Biochemist: What surface does the binder cover on this hemerythrin domain-containing protein from Streptomyces hydrogenans?

The target sequence is MDAIVLLREDHKTVEKLFKRFEKTGDEDTAERRRIADEVIEELTVHAWIEEHHAVVWMLSELKTMDASHERFKAKMSVLMEQVRHHVEEEQDWLPDVRRAMGRNRLQEFGAQLEGAKGRTPRDPLKVPSAASK

The starting minibinder is SKLAEAVIKFLSRMLRYLERRPDEFGSSELLPALYMLRSLIAEEMEGEGPSPEERREFEELIRAVDREIAEVEQ

Predicted structure:
């Protein structure tokens, strides 16, 4: 799998979570809390977040905010807009990268990235923080 | 060129991807990826496509990768 495909798969995962959020109503606070936790987990491992300080700030706020809070929906909506805009920008130039670097190089680098990413837990409720050894 | 610009953007995104890996994942996963990223940048810089300005951007990116390698090896 090349490095571009890895980035696109991460974007698809996040977009599925956004669509789940958009299907919720304001009274679905437990589902919204679960979706926000999954979004935070997915974006924490995604490369583009570090270049957007506002996104980092929004994630930290959402991590501790009750889903019933009056600003929760608005903050999630701003986050989703920023992420979707980023994805659109990458889609514009990623095909040129594939042409310039070629499949073999992108596959070799993709294997390195997949190894590093594969150590991230997929269950956000089971992330071990104190048991490193 | 447009291809070189796209490659610069991509390799910059990849550096940020690797920098975001927290210390809890350890240097054993990050360091080989950083060295491979460095090699990819060096190969693109030596190609025929980049302008003098684009070569300078690749050089800045290599310096950023070397700083991250030093932090990880520390």

Structural biologist: A mostly helical patch, where target residues L7, W93, V97, M101, F109 and L113 form a hydrophobic surface edged with charges. The binder lays its first two helices across it. Every structure and outcome here comes from computation, with no affinity measured.

Biochemist: The first round makes the binder swaps Y17->A/L18->N/E29->D/L37->F. What happens?

Structural biologist: Computed binding goes down sharply, and the binder has no reliable placement. Originally, its L18 in helix 1 touches target L113, with Y17 grazing the surface, while in helix 2 L37 meets F109 and E29 pairs with R119. Disturbing both helices may be too much, but no single swap can be blamed.

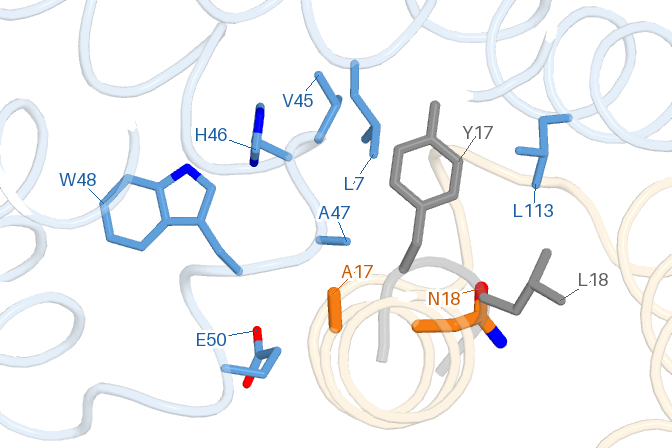
Y17->A/L18->N overlaid on the earlier pose near target H46, A47 and L113, with old side chains gray, new ones orange and target residues blue. In every panel, a dashed line is a polar contact in that particular model; the text counts only contacts that most of the models share.

Biochemist: What about P32->G, in helix 2?

Structural biologist: Computed binding holds steady. Proline and glycine both just brush target Q112, so the ring seems to add little. We keep the starting design.

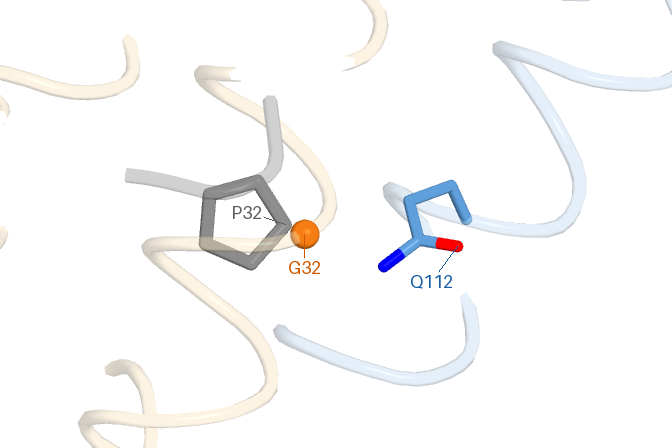
P32->G beside target Q112.

Biochemist: And R13->Y/R20->A/F25->Y/E44->Q?

Structural biologist: There is no real change in computed binding, so none is kept. In helix 1, Y13 trades a salt bridge with target E90 for contact with L7, A47 and W48, while A20 loses most of arginine's reach to V45, A47 and E50. Binder loop residue 25 and helix 2 residue 44 stay marginal. Gains and losses may cancel.

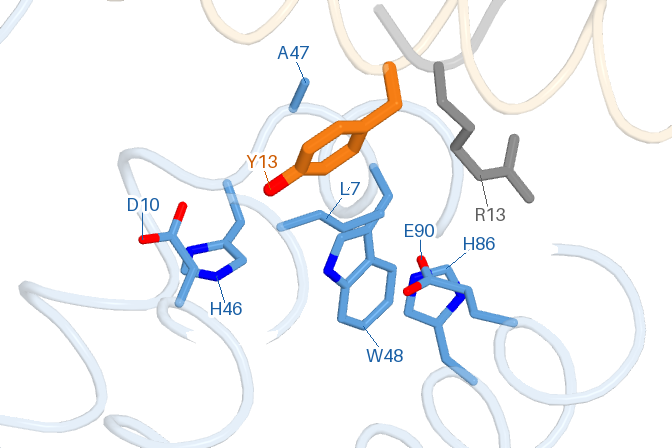
R13->Y near target L7, A47, W48 and E90.

Biochemist: How does L3->F/A6->D/L18->G/L40->F fare?

Structural biologist: Computed binding goes down a long way, leaving no dependable pose. In the starting binder, helix 1 has L3 against target D96, A6 near W93 and D96, and L18 on L113; helix 2 has L40 against M101, R105 and F109. Crowding, an acid beside D96 or lost hydrophobic contact could each contribute.

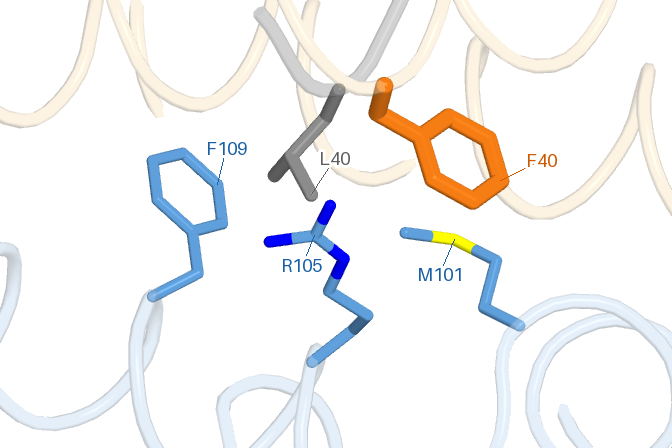
L40->F overlaid on the earlier pose, near target M101, R105 and F109.

Biochemist: What does R16->H do in helix 1?

Structural biologist: It leaves computed binding about level. Histidine gives up the salt bridge to target E51 and rests against A47, while binder R13 picks up A47 and W48. That bridge looks dispensable, though R16 stays.

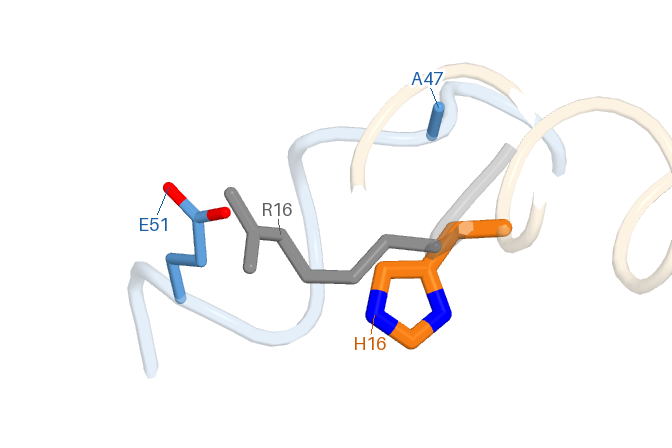
R16->H near target A47 and E51.

Biochemist: And F25->Y alone, in the loop?

Structural biologist: Computed binding hardly moves. Phenylalanine only skims target T120, whereas tyrosine lies against A116 and K117 and hydrogen-bonds to their backbone. Binder E29 loses A116, however, perhaps offsetting that. F25 remains.

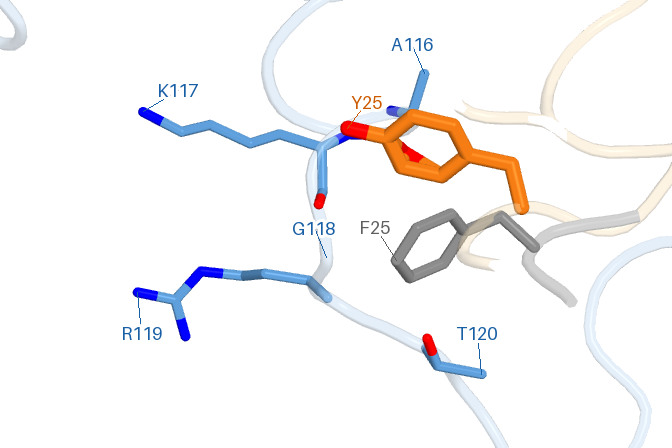
F25->Y beside target residues A116 through T120.

Biochemist: Next comes M14->L, in helix 1.

Structural biologist: Down goes computed binding, by a large margin. Both side chains touch target L7 and F109, so the contacts don't explain it. Possibly leucine's branched shape fits poorly between them.

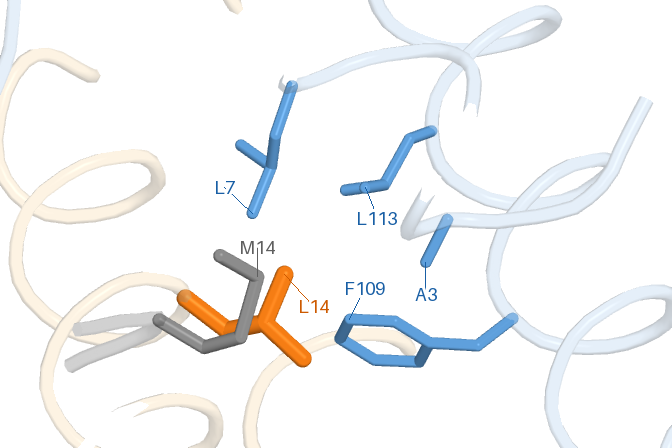
M14->L among target A3, L7, F109 and L113.

Biochemist: What about S39->R, in helix 2?

Structural biologist: Computed binding goes up, making this the best design so far. Serine has no lasting partner, but arginine reaches target E108 and forms a salt bridge. The likely benefit is a charge pair bordering the hydrophobic patch.

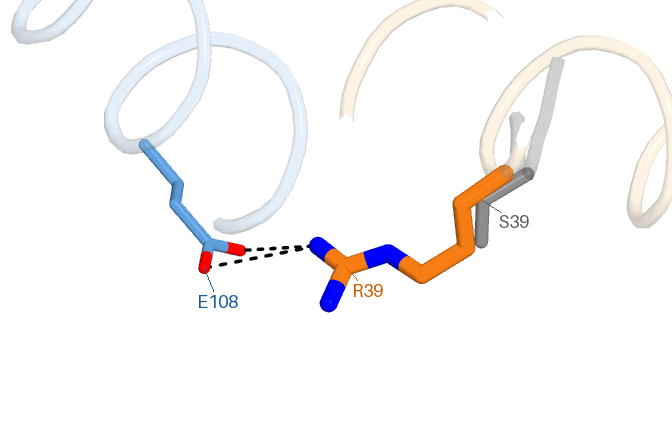
S39->R beside target E108.

Biochemist: With R39 in place, what does R13->Y/R16->G/R20->A/P32->G give?

Structural biologist: Computed binding goes down, and the set is dropped. Y13 touches target L7 and hydrogen-bonds to D10, but the three departing helix 1 arginines take away salt bridges to E90, E51 and E50. G16, A20 and G32 make only glancing contact. The lost charge pairs may be responsible, or glycine may loosen the helix.

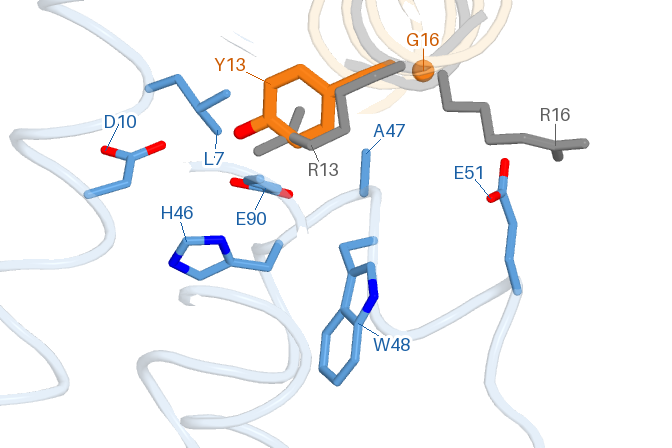
R13->Y/R16->G near target L7, D10, E51 and E90.

Biochemist: And A33->V, in helix 2?

Structural biologist: Computed binding is much the same, so A33 stays. Valine settles against target F109, Q112 and L113, where alanine makes scant contact. Meanwhile binder Y17 loses L113 and E29 loses its bridge to R119, so the added bulk may just redistribute contacts.

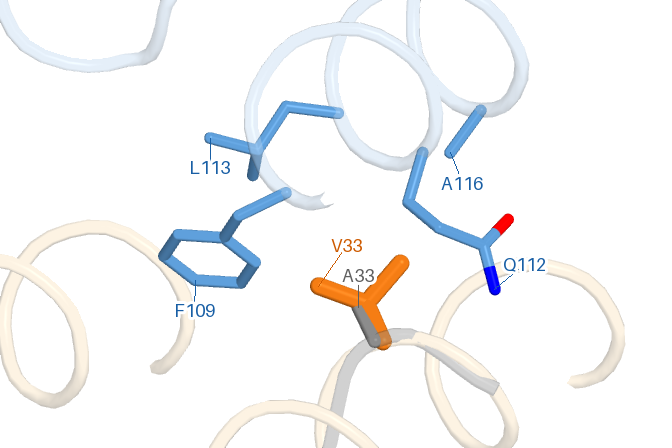
A33->V near target F109, Q112 and L113.

Biochemist: Does L18->I change anything?

Structural biologist: Not appreciably, in computed binding. Either hydrophobic side chain reaches target L113 from helix 1, suggesting some freedom of shape here. We keep leucine.

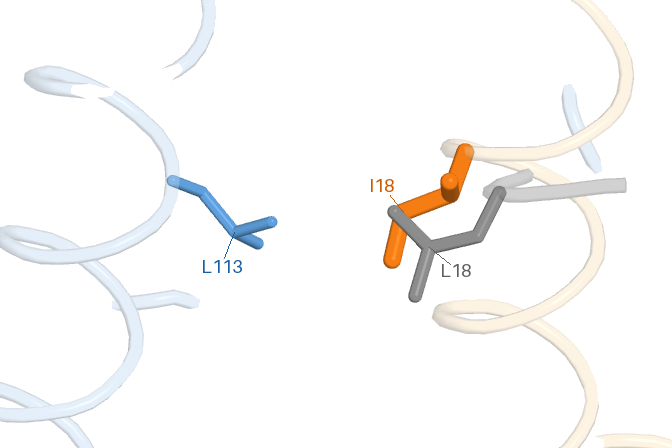
L18->I beside target L113.

Biochemist: How about R16->A/E24->S/E29->Q/L40->I?

Structural biologist: That round sends computed binding down. A16 and Q29 cannot keep the salt bridges to target E51 and R119, and S24 in the binder's loop lets go of T120. I40 retains M101 and F109 but loses R105. These losses may add up, though none is isolated.

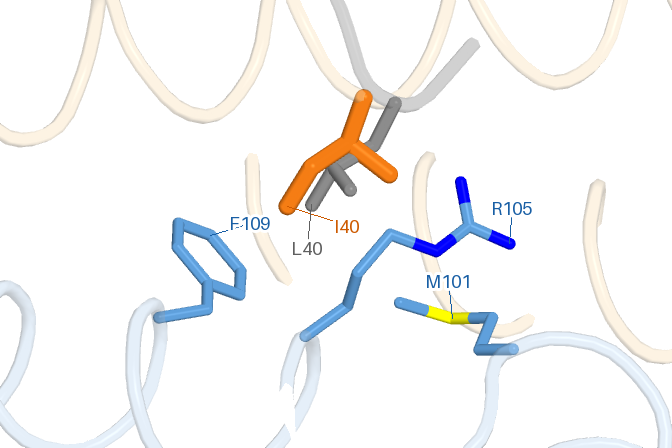
L40->I near target M101, R105 and F109.

Biochemist: What follows from R39->E?

Structural biologist: Computed binding stays level despite the reversed charge. Glutamate bridges to target R105 instead of E108, while binder E44 loses its own bridge to R105. With both charges nearby, the target apparently accepts either sign here. R39 is retained.

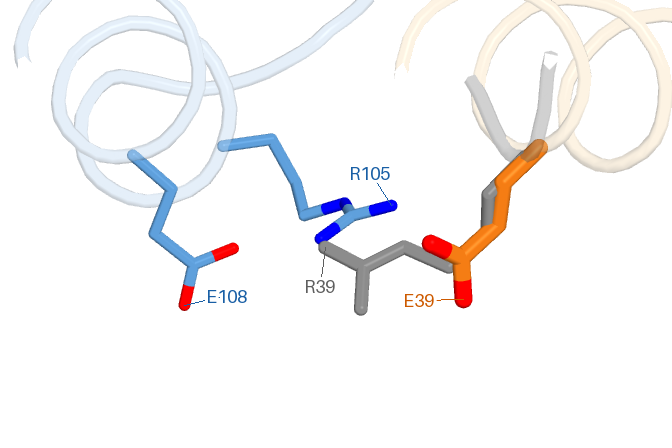
R39->E near target R105 and E108.

Biochemist: And F10->W, in helix 1?

Structural biologist: With tryptophan, computed binding goes down. Phenylalanine nestles among target A3, L7, W93, V97, M101 and L106. The larger ring gains F109 but loses L7, and binder K2 and L11 lose D96 and M101. I infer that it is too bulky for the pocket and shifts the helix.

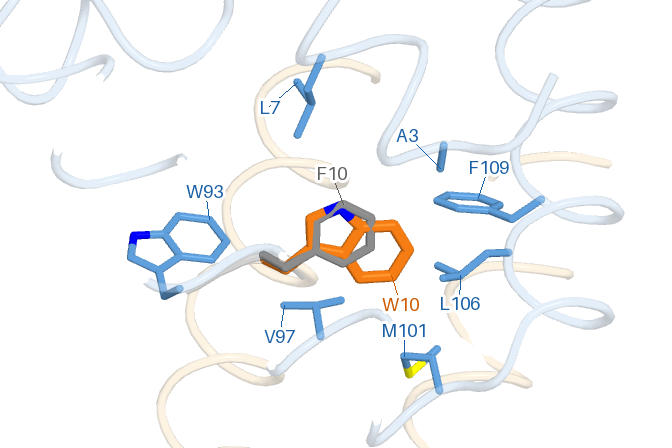
F10->W among target L7, W93, V97, M101 and F109.

Biochemist: What comes of R13->Y/M14->F/Y17->R/P32->G?

Structural biologist: Computed binding goes up, and all four swaps join the best design so far. F14 keeps methionine's contacts with target L7 and F109 and adds A3, L6 and L113. Y13 leaves W48 and E90 to lie against L7, V45 and H46 and hydrogen-bond to D10. R17 exchanges tyrosine's contact with L113 for a salt bridge to that same D10, while G32 remains peripheral.

A flat ring may fill the hydrophobic space while two polar partners satisfy the aspartate. Since R13->Y/P32->G also appears in sets that bring no gain, I suspect F14 and R17 matter, but neither is tested alone.

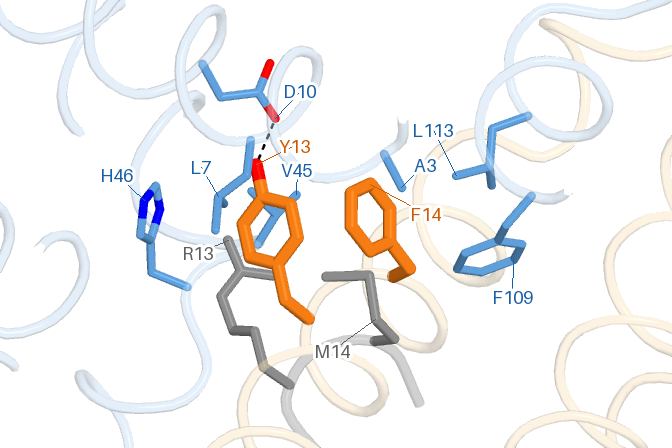
R13->Y/M14->F near target L7, D10, H46, F109 and L113.

Biochemist: On that background, what does R20->K do?

Structural biologist: It takes computed binding up, so lysine is carried forward. Both residues touch target V45 from helix 1, and arginine's hydrogen bond to T44 disappears. The contacts offer no explanation for the gain.

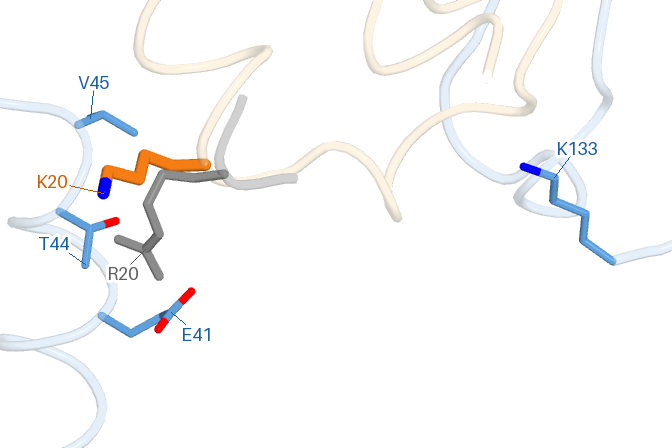
R20->K near target E41, T44 and V45.

Biochemist: And E44->L, in helix 2?

Structural biologist: Computed binding goes down. Glutamate forms a salt bridge with target R105, while leucine only grazes A100, M101 and R105. Glutamine here is part of an earlier neutral set, so the position may favor polarity without strictly needing charge.

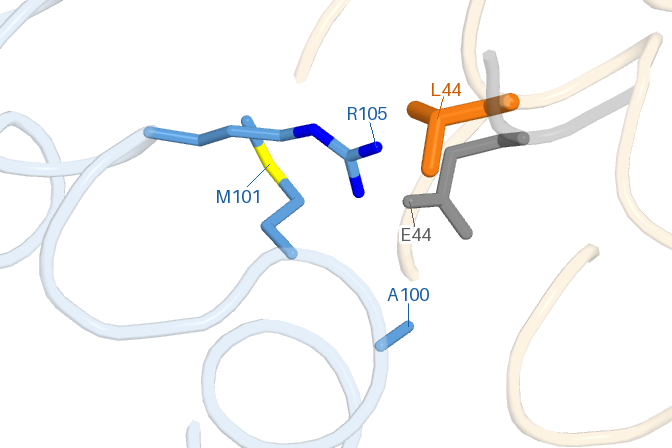
E44->L near target A100, M101 and R105.

Biochemist: What about E73->Q, in helix 3?

Structural biologist: Here too computed binding goes down, and E73 stays. Neither residue has a persistent target contact, so the interface doesn't account for it.

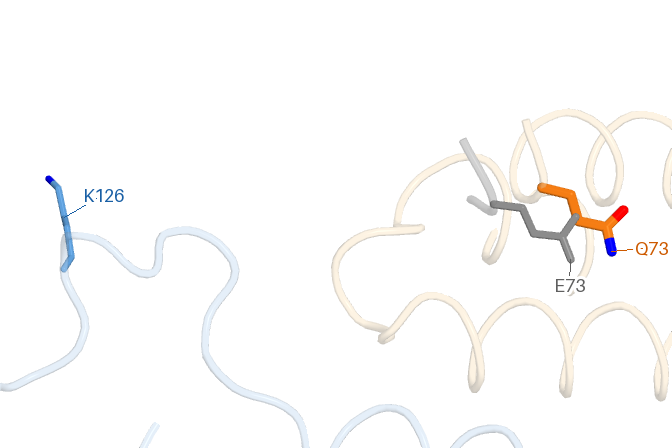
E73->Q with target K126.

Biochemist: Which design comes out best overall?

Structural biologist: The one carrying R13->Y/M14->F/Y17->R/R20->K/P32->G/S39->R. Its computed binding is far above the start's, and its interface is confidently predicted.

Its sequence is SKLAEAVIKFLSYFLRRLEKRPDEFGSSELLGALYMLRRLIAEEMEGEGPSPEERREFEELIRAVDREIAEVEQ

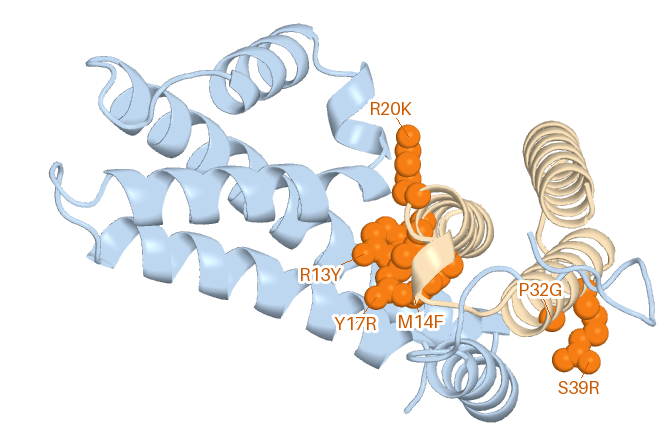
The whole final complex, with the target pale blue, the binder pale orange and side chains that differ from the start as orange spheres.

Biochemist: So what does this target want from a binder?

Structural biologist: The predictions favor a hydrophobic center with polar partners around it. Binder F10 fills the pocket by target W93, V97 and M101, and F14 spans L7, F109 and L113. Binder L18, M36, L37 and L40 extend the hydrophobic cover, with isoleucine tolerated at 18.

Around that center, the best-predicted design engages target D10 with Y13 and R17, prefers lysine to arginine at 20, and offers E43 and E44 to target R105. Position 39 suits a charged side chain of either sign, able to reach E108 or R105.

The predictions disfavor tryptophan at 10, leucine at 14 or 44, and glutamine at 73. They also argue for caution about removing several salt bridges, or reshaping several hydrophobic contacts, at once.